# Nanobody design against a glycosyltransferase subfamily 4-like domain

The target is a glycosyltransferase subfamily 4-like N-terminal domain-containing protein from Cyanobacteriota.

Target sequence: MYSIHKTLQDLGMKILFLDQSGKLGGAELFLLDLAKFYQDNCLVVLFEDGLFRQSLEQKQIPVQVLTAVPFKVRKDSHFFQSLGSLNTVIPLVSKVAQIANNYNIIYANTQKALVVGALASILSRRPLVYHLHDILSDEHFSPINRRLAVILANRFASLIITNSQATQAAFIEAGGQQDKTKVVYNGFEPKKYQIDIDLKDLRQKLDLESRFVVGHFSRLSPWKGQHILLEALTLCPDDTTAIFIGDALFGEEAYAQDLLERTEV

Starting nanobody, numbered sequentially along the chain: EVKLVESGGGLVQPGGSLRLSCAASGFYGGFNYEGWYRQTPGKQRDLVADIKQYWLFPYGDSVKGRFTISRDNTKNTVYLQMNSLKPEDTAVYYCAAFEMLPAVNFYWGQGTQVTVSS

Structure prediction before any mutation:
Amino acid sequence: MYSIHKTLQDLGMKILFLDQSGKLGGAELFLLDLAKFYQDNCLVVLFEDGLFRQSLEQKQIPVQVLTAVPFKVRKDSHFFQSLGSLNTVIPLVSKVAQIANNYNIIYANTQKALVVGALASILSRRPLVYHLHDILSDEHFSPINRRLAVILANRFASLIITNSQATQAAFIEAGGQQDKTKVVYNGFEPKKYQIDIDLKDLRQKLDLESRFVVGHFSRLSPWKGQHILLEALTLCPDDTTAIFIGDALFGEEAYAQDLLERTEV
Amino acid sequence: EVKLVESGGGLVQPGGSLRLSCAASGFYGGFNYEGWYRQTPGKQRDLVADIKQYWLFPYGDSVKGRFTISRDNTKNTVYLQMNSLKPEDTAVYYCAAFEMLPAVNFYWGQGTQVTVSS
Repeated sequence: MYSIHKTLQDLGMKILFLDQSGKLGGAELFLLDLAKFYQDNCLVVLFEDGLFRQSLEQKQIPVQVLTAVPFKVRKDSHFFQSLGSLNTVIPLVSKVAQIANNYNIIYANTQKALVVGALASILSRRPLVYHLHDILSDEHFSPINRRLAVILANRFASLIITNSQATQAAFIEAGGQQDKTKVVYNGFEPKKYQIDIDLKDLRQKLDLESRFVVGHFSRLSPWKGQHILLEALTLCPDDTTAIFIGDALFGEEAYAQDLLERTEV
Repeated sequence: EVKLVESGGGLVQPGGSLRLSCAASGFYGGFNYEGWYRQTPGKQRDLVADIKQYWLFPYGDSVKGRFTISRDNTKNTVYLQMNSLKPEDTAVYYCAAFEMLPAVNFYWGQGTQVTVSS
């Protein structure tokens, strides 16, 4: 367990975790591993249902999905399009603030969770922790979203956790307050990845029996560097094979297609 | 090194008042939480009053209406004003503080005795 999070647990702090996603990304996998140590001393509030809720329940972690009932609006209205984000945020803030009165700390694990959590922190007067899992750069974030995250974190977060020195550096470069940050690297349980399978059989099924295999496990995204690994393979011995395991997320389908085209060469 | 020093305890008659002080030193940038707790022998420490994030929210909360928590930011001192004291208020009173920077820590003072007796 991470030193900051262990200290919070040892102090008996009740934590309200916020995450916007129902899917298991890196941030959600971290939260899944973390929240199991808090058991009944936490609640995970999700803004979307999905596999993440199911995974939390399987580990007996308290979880609640908060959904706003959307008003049906005509799609051809510019006025209602500009109100769409407010329609989802305002109800979440109210509900999260009411829940937060039963907890000591609001812990925002994603950017939408930071927005909701900062406003709920004002209403409930609970301290806000922001966990930043991604590099705030032009390659990942619109200038508006990056600026909003920095403003809210600087103004309302008592502690900003970054998952790497690179993430911390990007936050500071974007205007973030260095003295509010702490780097906490992601960990994993080695036994969770120990497998008892027939490796010779698996290599045969994948046509890899005599190959030196390099695995790249991530979503397909330019900043994950799949294209760089492909270029590096041209400098490796002929018996080197790379396996890419992952899928493209919304807005990155063009990169995934370009990556597939590069593999034909 | 963070240090919390309580003062202002003592003997007082029922209906009287006391003002407890907790002076803080050795901290980095401020506390996310400051509180007063009390403990009678054989029991847990009970929350009496607290202030959360004093630089954002300058007002505290008290479990009992007879008690008021306040803070002097220039002296880094937290006060507990106790009015209309009753014999059941007899306890050791502890100051507490919580910080997240530079590291997550919770601190206790050594305690000050309050005795309400005729």

All structures and binding changes here are computed predictions, not measurements.

## Round 1

The binder receives K52->N and P58->R in CDR2, and V104->F in CDR3. K52 lies against the like-charged target R126, P58 has no lasting contact, and V104 touches target T7 and L8. Modelled against the target, the variant shows a large gain in affinity and becomes the running best.

The pose shifts. N52 hydrogen-bonds to the backbone of target R125, R58 and binder Y33 both bond to target N104, and F104 meets target I4, L8 and L159. Less charge repulsion and fuller hydrophobic contact may both help, though no mutation is tested alone.

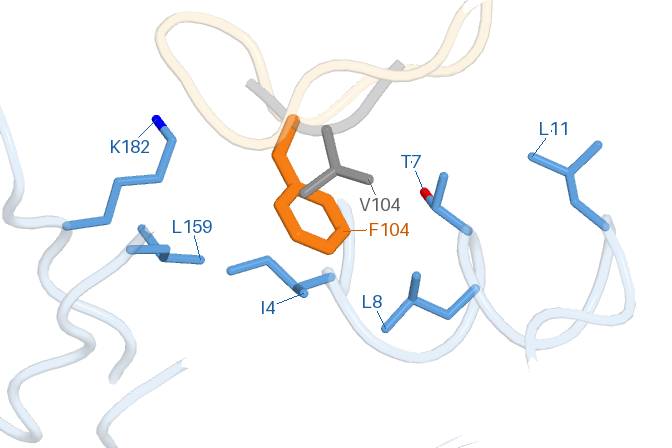
V104->F, with the old side chain gray, the new one orange, and target residues including I4, L8 and L159 blue. Here and below, any dashes link polar atoms that lie close in one sampled model; the description keeps to bonds found in a majority of the models.

## Round 2

N32->S and Y33->F change CDR1. N32 grazes target S158, while Y33 rests against target M13, N104 and P127 and hydrogen-bonds to the N104 backbone. The pair is a large predicted loss for binding and is dropped.

The variant cannot be placed reliably on the target. Losing the tyrosine hydroxyl or altering the loop's shape could be responsible.

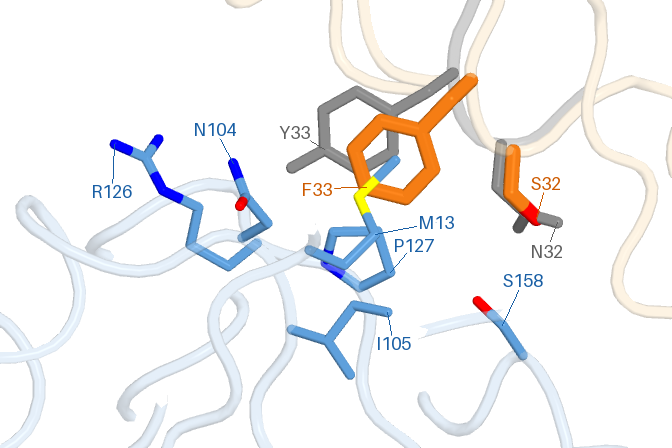
N32->S and Y33->F near target M13, N104, P127 and S158.

## Round 3

Q53->S in CDR2 joins L101->R and F104->L in CDR3. On the target, Q53 touches P127 and hydrogen-bonds to S158, L101 contacts L159, K180 and K182, and F104 covers I4, L8 and L159. Versus the running best, this variant is predicted to be much the weaker binder and is not kept.

R101 forms a salt bridge with target D179, but S53 has no stable partner and L104 retains only target I4. The shorter side chains probably give up more than the bridge returns.

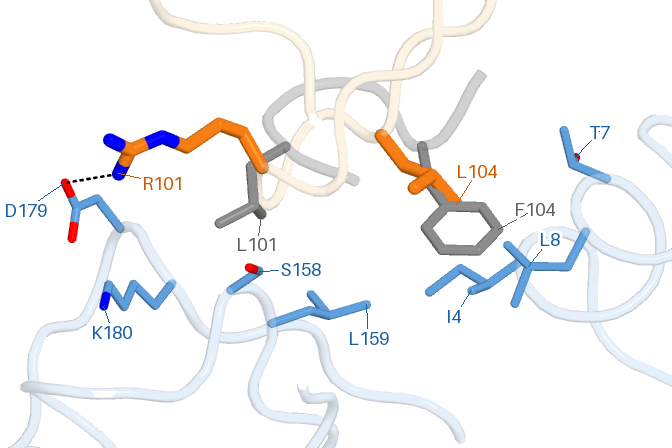
L101->R and F104->L beside target I4, L8, L159 and D179.

## Round 4

L56->E in CDR2 accompanies L101->K and F104->L. L56 leans on target R126, while L101 and F104 share target L159. Upon these mutations, the complex is expected to form far less readily, so the running best stands.

No dependable pose emerges to explain this. Glutamate near an arginine looks complementary, but all three mutations reduce hydrophobic surface, which may matter more.

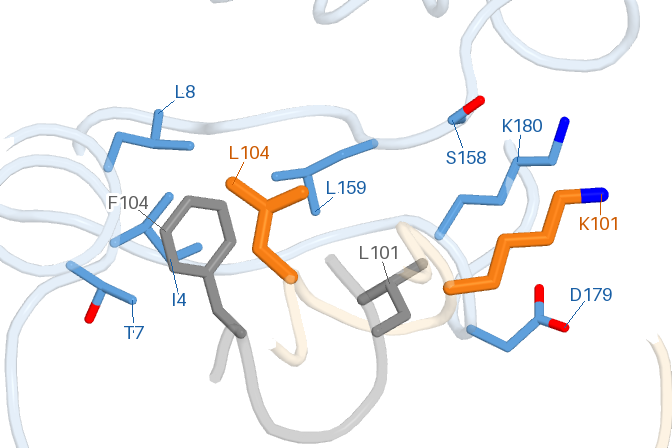
L101->K and F104->L with target I4, L159, D179 and K180.

## Round 5

Y33->F is paired with F106->L in CDR3. Y33 bonds to the backbone of target N104, and F106 lies over target L11 and M13. Evaluated against the target, the variant has a predicted gain in affinity, and both mutations carry forward.

F33 loses that bond but adds target I105 to M13, N104 and P127, a largely nonpolar patch that plausibly suits phenylalanine. L106 touches target T7 and L11, and binder Y37 and R58 gain bonds to the target backbone at L11 and G12, respectively. Since Y33->F is tolerated here, N32->S becomes the likelier cause of the round 2 loss.

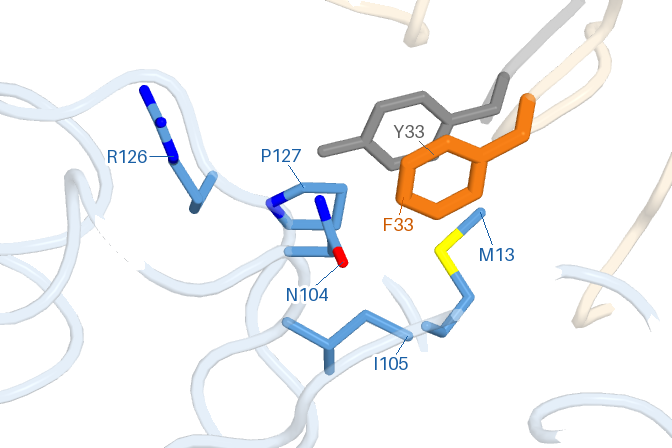
Y33->F among target M13, N104, I105 and P127.

## Round 6

Q53->S and L101->R return with M100->F in CDR3. On the target, Q53 engages P127 and S158, M100 touches V129, S158 and L159, and L101 meets L159 and K180. The combination is a computed loss for binding and is set aside.

F100 additionally reaches target I105 and R101 pairs with target D179, yet S53 only brushes target P127. As in round 3, serine may be too short to replace glutamine, although arginine at 101 is also common to both.

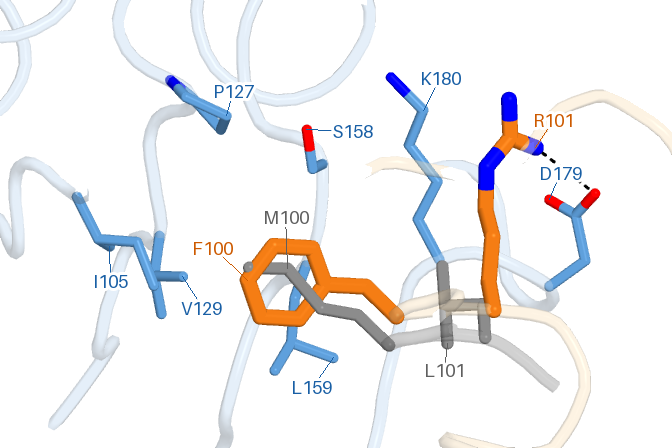
M100->F and L101->R near target I105, V129, L159 and D179.

## Round 7

F33->R, D50->T and F98->R span the three CDRs. F33 sits on the target patch around I105, D50 skims target M13, and F98 covers target T7, L8 and L11. Compared with the running best, the variant is expected to bind far more weakly and is discarded.

Its placement is uncertain. A likely problem is the cost of burying charged arginines against mostly nonpolar surfaces.

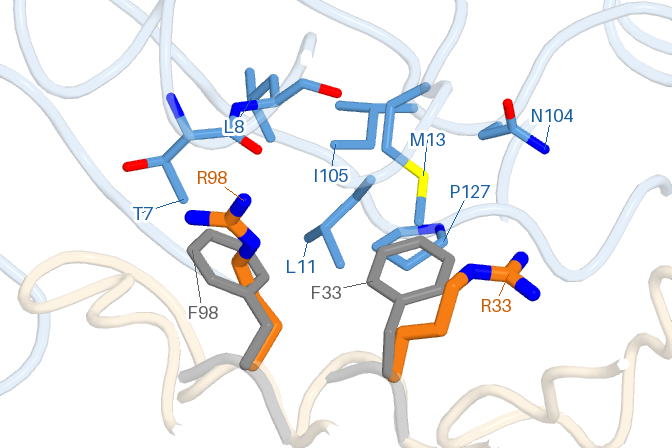
F33->R and F98->R laid onto the earlier design's pose, near target L8, L11, M13 and I105.

## Round 8

The mutations are W55->Q and L56->Y in CDR2, and M100->W and L106->I in CDR3. On the target, W55 grazes R125, L56 touches R126, M100 contacts V129, S158 and L159, and L106 meets T7 and L11. With these changes, the complex is predicted to form less readily, and none is kept.

Y56 adds a hydrogen bond to target R126, W100 extends to target L8 and I105, and Q55 and I106 keep their predecessors' contacts. Binder F104, however, loses target L159, perhaps because the bulky tryptophan crowds it.

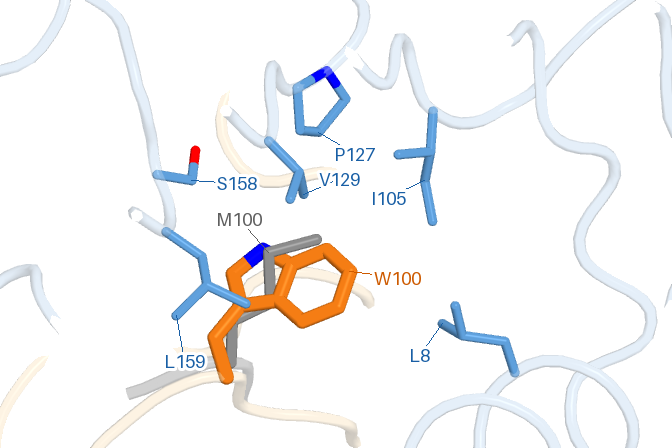
M100->W among target L8, I105, V129 and L159.

## Round 9

Y54->N in CDR2 comes with M100->F. Y54 stretches along target R125, R126 and P127, and M100 rests on target V129, S158 and L159. Modelled with the target, this variant shows a large loss in affinity and is dropped.

N54 bonds to the backbone of target R125 but leaves R126 and P127. F100 keeps methionine's partners, while binder F104 loses target L159. A hydrogen bond may be poor compensation for tyrosine's broad contact with the loop.

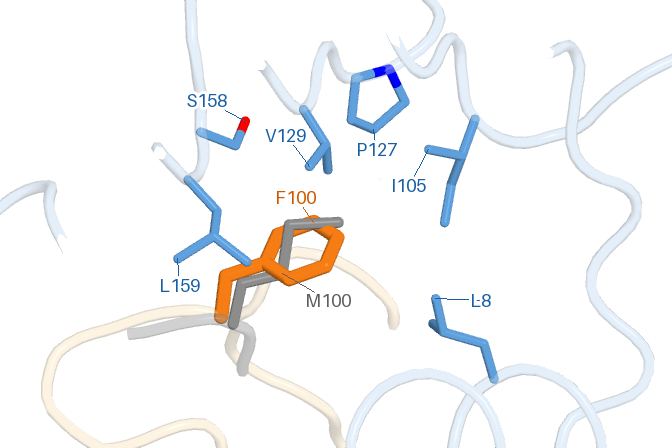
M100->F beside target V129, S158 and L159.

## Round 10

This round combines Y54->R, R58->I, L101->Q and F104->Y. Y54 lines the target's R125–P127 loop, and R58 hydrogen-bonds to target N104 and the backbone of L11 and G12. L101 touches target L159 and K180, and F104 target I4 and L159. The set is a large predicted loss for binding, leaving the running best unchanged.

No trustworthy pose results. Arginine at 54 could repel the target's arginines, and isoleucine at 58 cannot make side-chain hydrogen bonds.

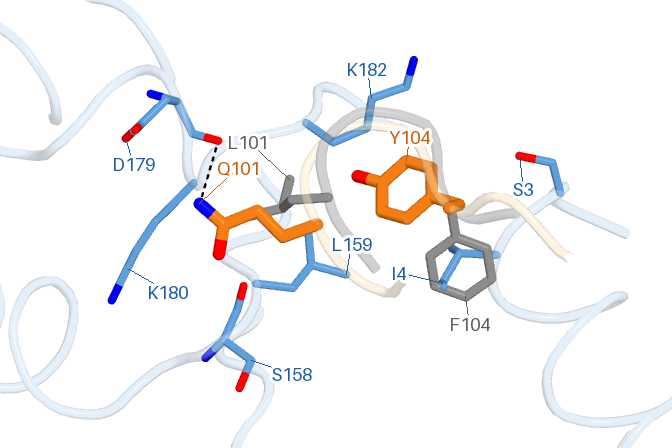
L101->Q and F104->Y near target I4, L159, K180 and K182.

## Round 11

Y54->I and F98->L replace two aromatic rings, the first along target R125–P127 and the second over target T7, L8 and L11. Versus the running best, the variant is predicted to be a far weaker binder and is rejected.

The binding mode is unresolved. Together with rounds 9 and 10, the result suggests that Y54 is hard to replace, though F98->L may contribute.

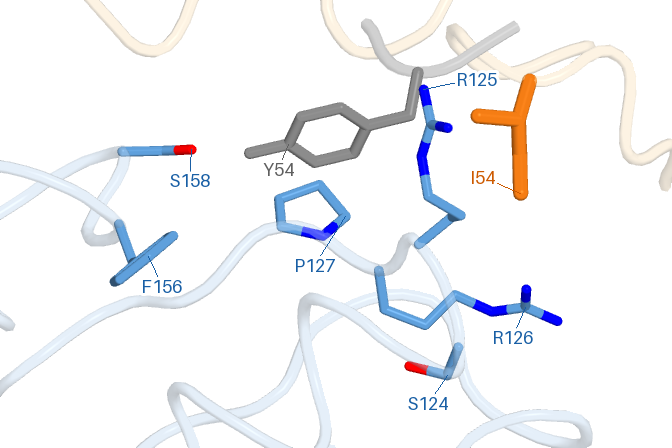
Y54->I beside target R125, R126 and P127.

## Round 12

D50->T is tried with F98->A. D50 makes only glancing contact with target M13, whereas F98 lies on the target helix at T7, L8 and L11. Upon both mutations, the modelled complex forms much less readily, and neither is retained.

There is no reliable pose to inspect. Alanine may leave a gap against the helix, but D50->T, shared with round 7, could also be responsible.

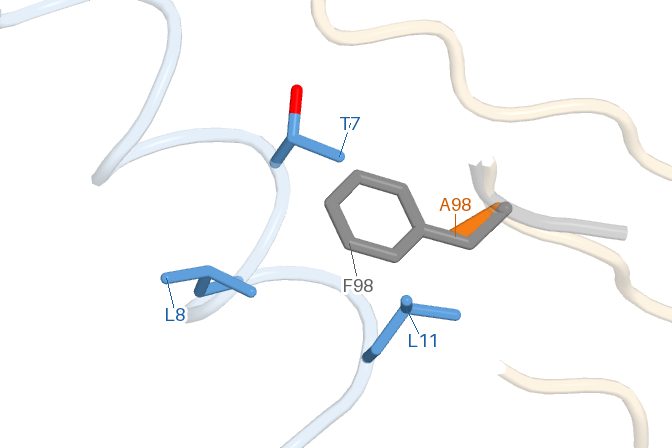
F98->A with target T7, L8 and L11.

## Round 13

L56->Y joins L101->I, P102->L and F104->Y in CDR3. On the target, L56 touches R126, L101 meets L159 and K180, P102 brushes K182, and F104 contacts I4 and L159. Assessed against the target, the variant gives a computed loss in affinity and is not adopted.

Y56 again bonds to target R126, and Y104 adds target K182. However, I101 makes only faint contacts, L102 has no lasting one, and binder M100 loses target S158. A looser CDR3 fit may outweigh the additions.

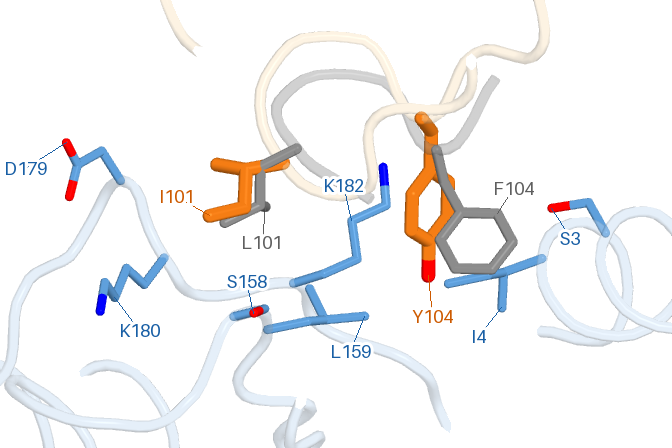
L101->I and F104->Y near target I4, L159, K180 and K182.

## Round 14

Q53->A and R58->K alter CDR2, while F98->L and F104->L alter CDR3. Q53 bonds to target S158, R58 bonds to target L11, G12 and N104, and both phenylalanines touch the target's I4–L11 helix. Together they are a large expected loss for binding, so the running best stays.

The variant finds no convincing placement. It plausibly sacrifices hydrogen bonds and helix coverage at once.

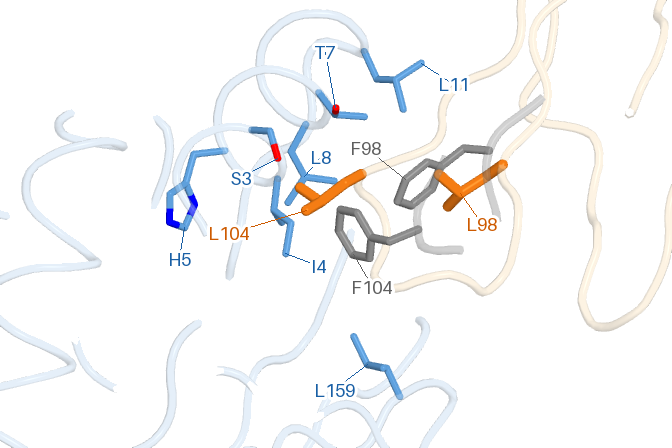
F98->L and F104->L laid onto the earlier design's pose, with target I4, L8, L11 and L159.

## Round 15

A96->Y, F98->L, M100->F and L101->K all fall in CDR3. A96 has no regular target partner. On the target, F98 covers T7, L8 and L11, M100 touches V129, S158 and L159, and L101 meets L159 and K180. Versus the running best, this variant is predicted to be the stronger binder and takes its place.

Y96 reaches target L11, F100 rests on target S158 and L159, and K101 forms a salt bridge with target D179. L98 only skims the helix, but binder F104 regains target L8 and framework W108 regains target L11. The mutations at 98, 100 and 101 each appeared in losing variants, so their value probably depends on context, possibly including this extra helix coverage.

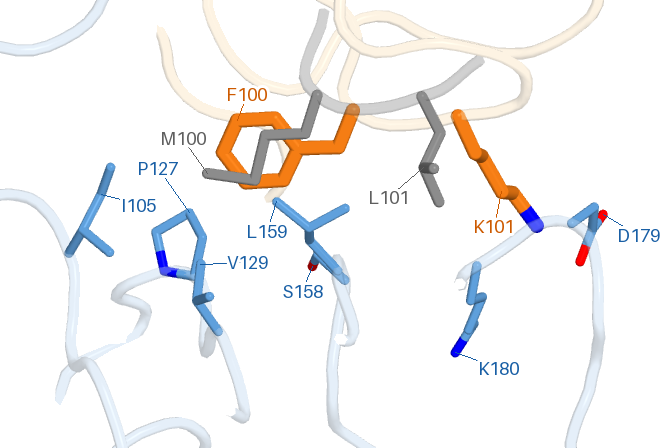
M100->F and L101->K beside target S158, L159 and D179.

## Round 16

N52->R and Y54->F in CDR2 accompany F100->W and F104->P in CDR3. On the target, N52 bonds to the R125 backbone, Y54 lines R125–P127, F100 touches S158 and L159, and F104 spans I4, T7, L8 and L159. After these mutations, the complex is predicted to form far less readily, and they are dropped.

The pose is too uncertain to assign contacts. Arginine may restore repulsion near target R126, while proline removes an aromatic ring and could distort CDR3.

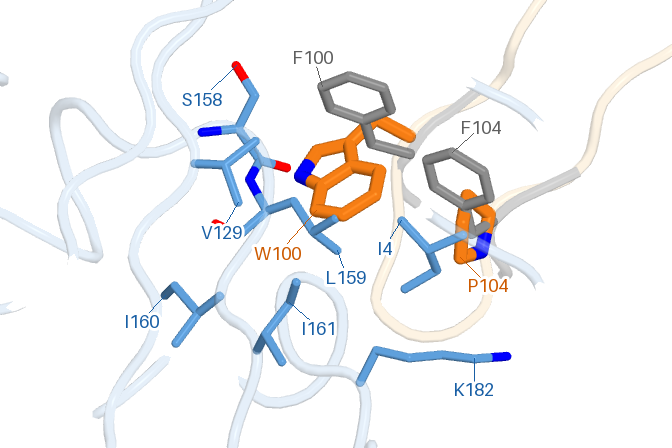
F100->W and F104->P laid onto the earlier design's pose, near target I4, V129, S158 and L159.

## The overall best design

The round 15 design is the overall best and is predicted to bind far better than the start. It carries Y33->F, K52->N, P58->R, A96->Y, F98->L, M100->F, L101->K, V104->F and F106->L.

Final sequence: EVKLVESGGGLVQPGGSLRLSCAASGFYGGFNFEGWYRQTPGKQRDLVADINQYWLFRYGDSVKGRFTISRDNTKNTVYLQMNSLKPEDTAVYYCYALEFKPAFNLYWGQGTQVTVSS

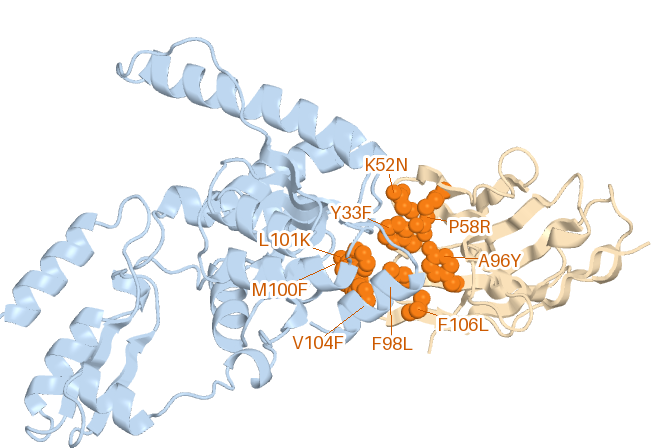
The whole final complex, with the target pale blue, the binder pale orange, and side chains that differ from the start as orange spheres.

## What the predictions favor

Every round changes several residues, so preferences at single positions are inferences.

The predictions favor broad hydrophobic coverage of the target's I4–L11 helix. Binder F104 links that helix to target L159, while binder Y37, Y96, L106 and W108 surround target L11. Phenylalanine at binder 33 suits target M13, I105 and P127. Methionine or phenylalanine fits at binder 100, and binder 101 can use leucine against target L159 or lysine against target D179.

In CDR2, they favor neutral side chains along the target's positive R125–P127 loop: N52 for a backbone hydrogen bond, and Y54 and L56 for surface contact. Long polar side chains at binder Q53 and R58 reach target S158 and N104, respectively.

They disfavor positive charge at binder 52 or 54, arginine at 33 or 98, tryptophan at 100, shortening Q53, and replacing Y54 or F104. N32->S and D50->T also warrant caution, despite the slight contacts at those positions. An added salt bridge or hydrogen bond does not reliably improve predicted binding when existing contacts are lost alongside it.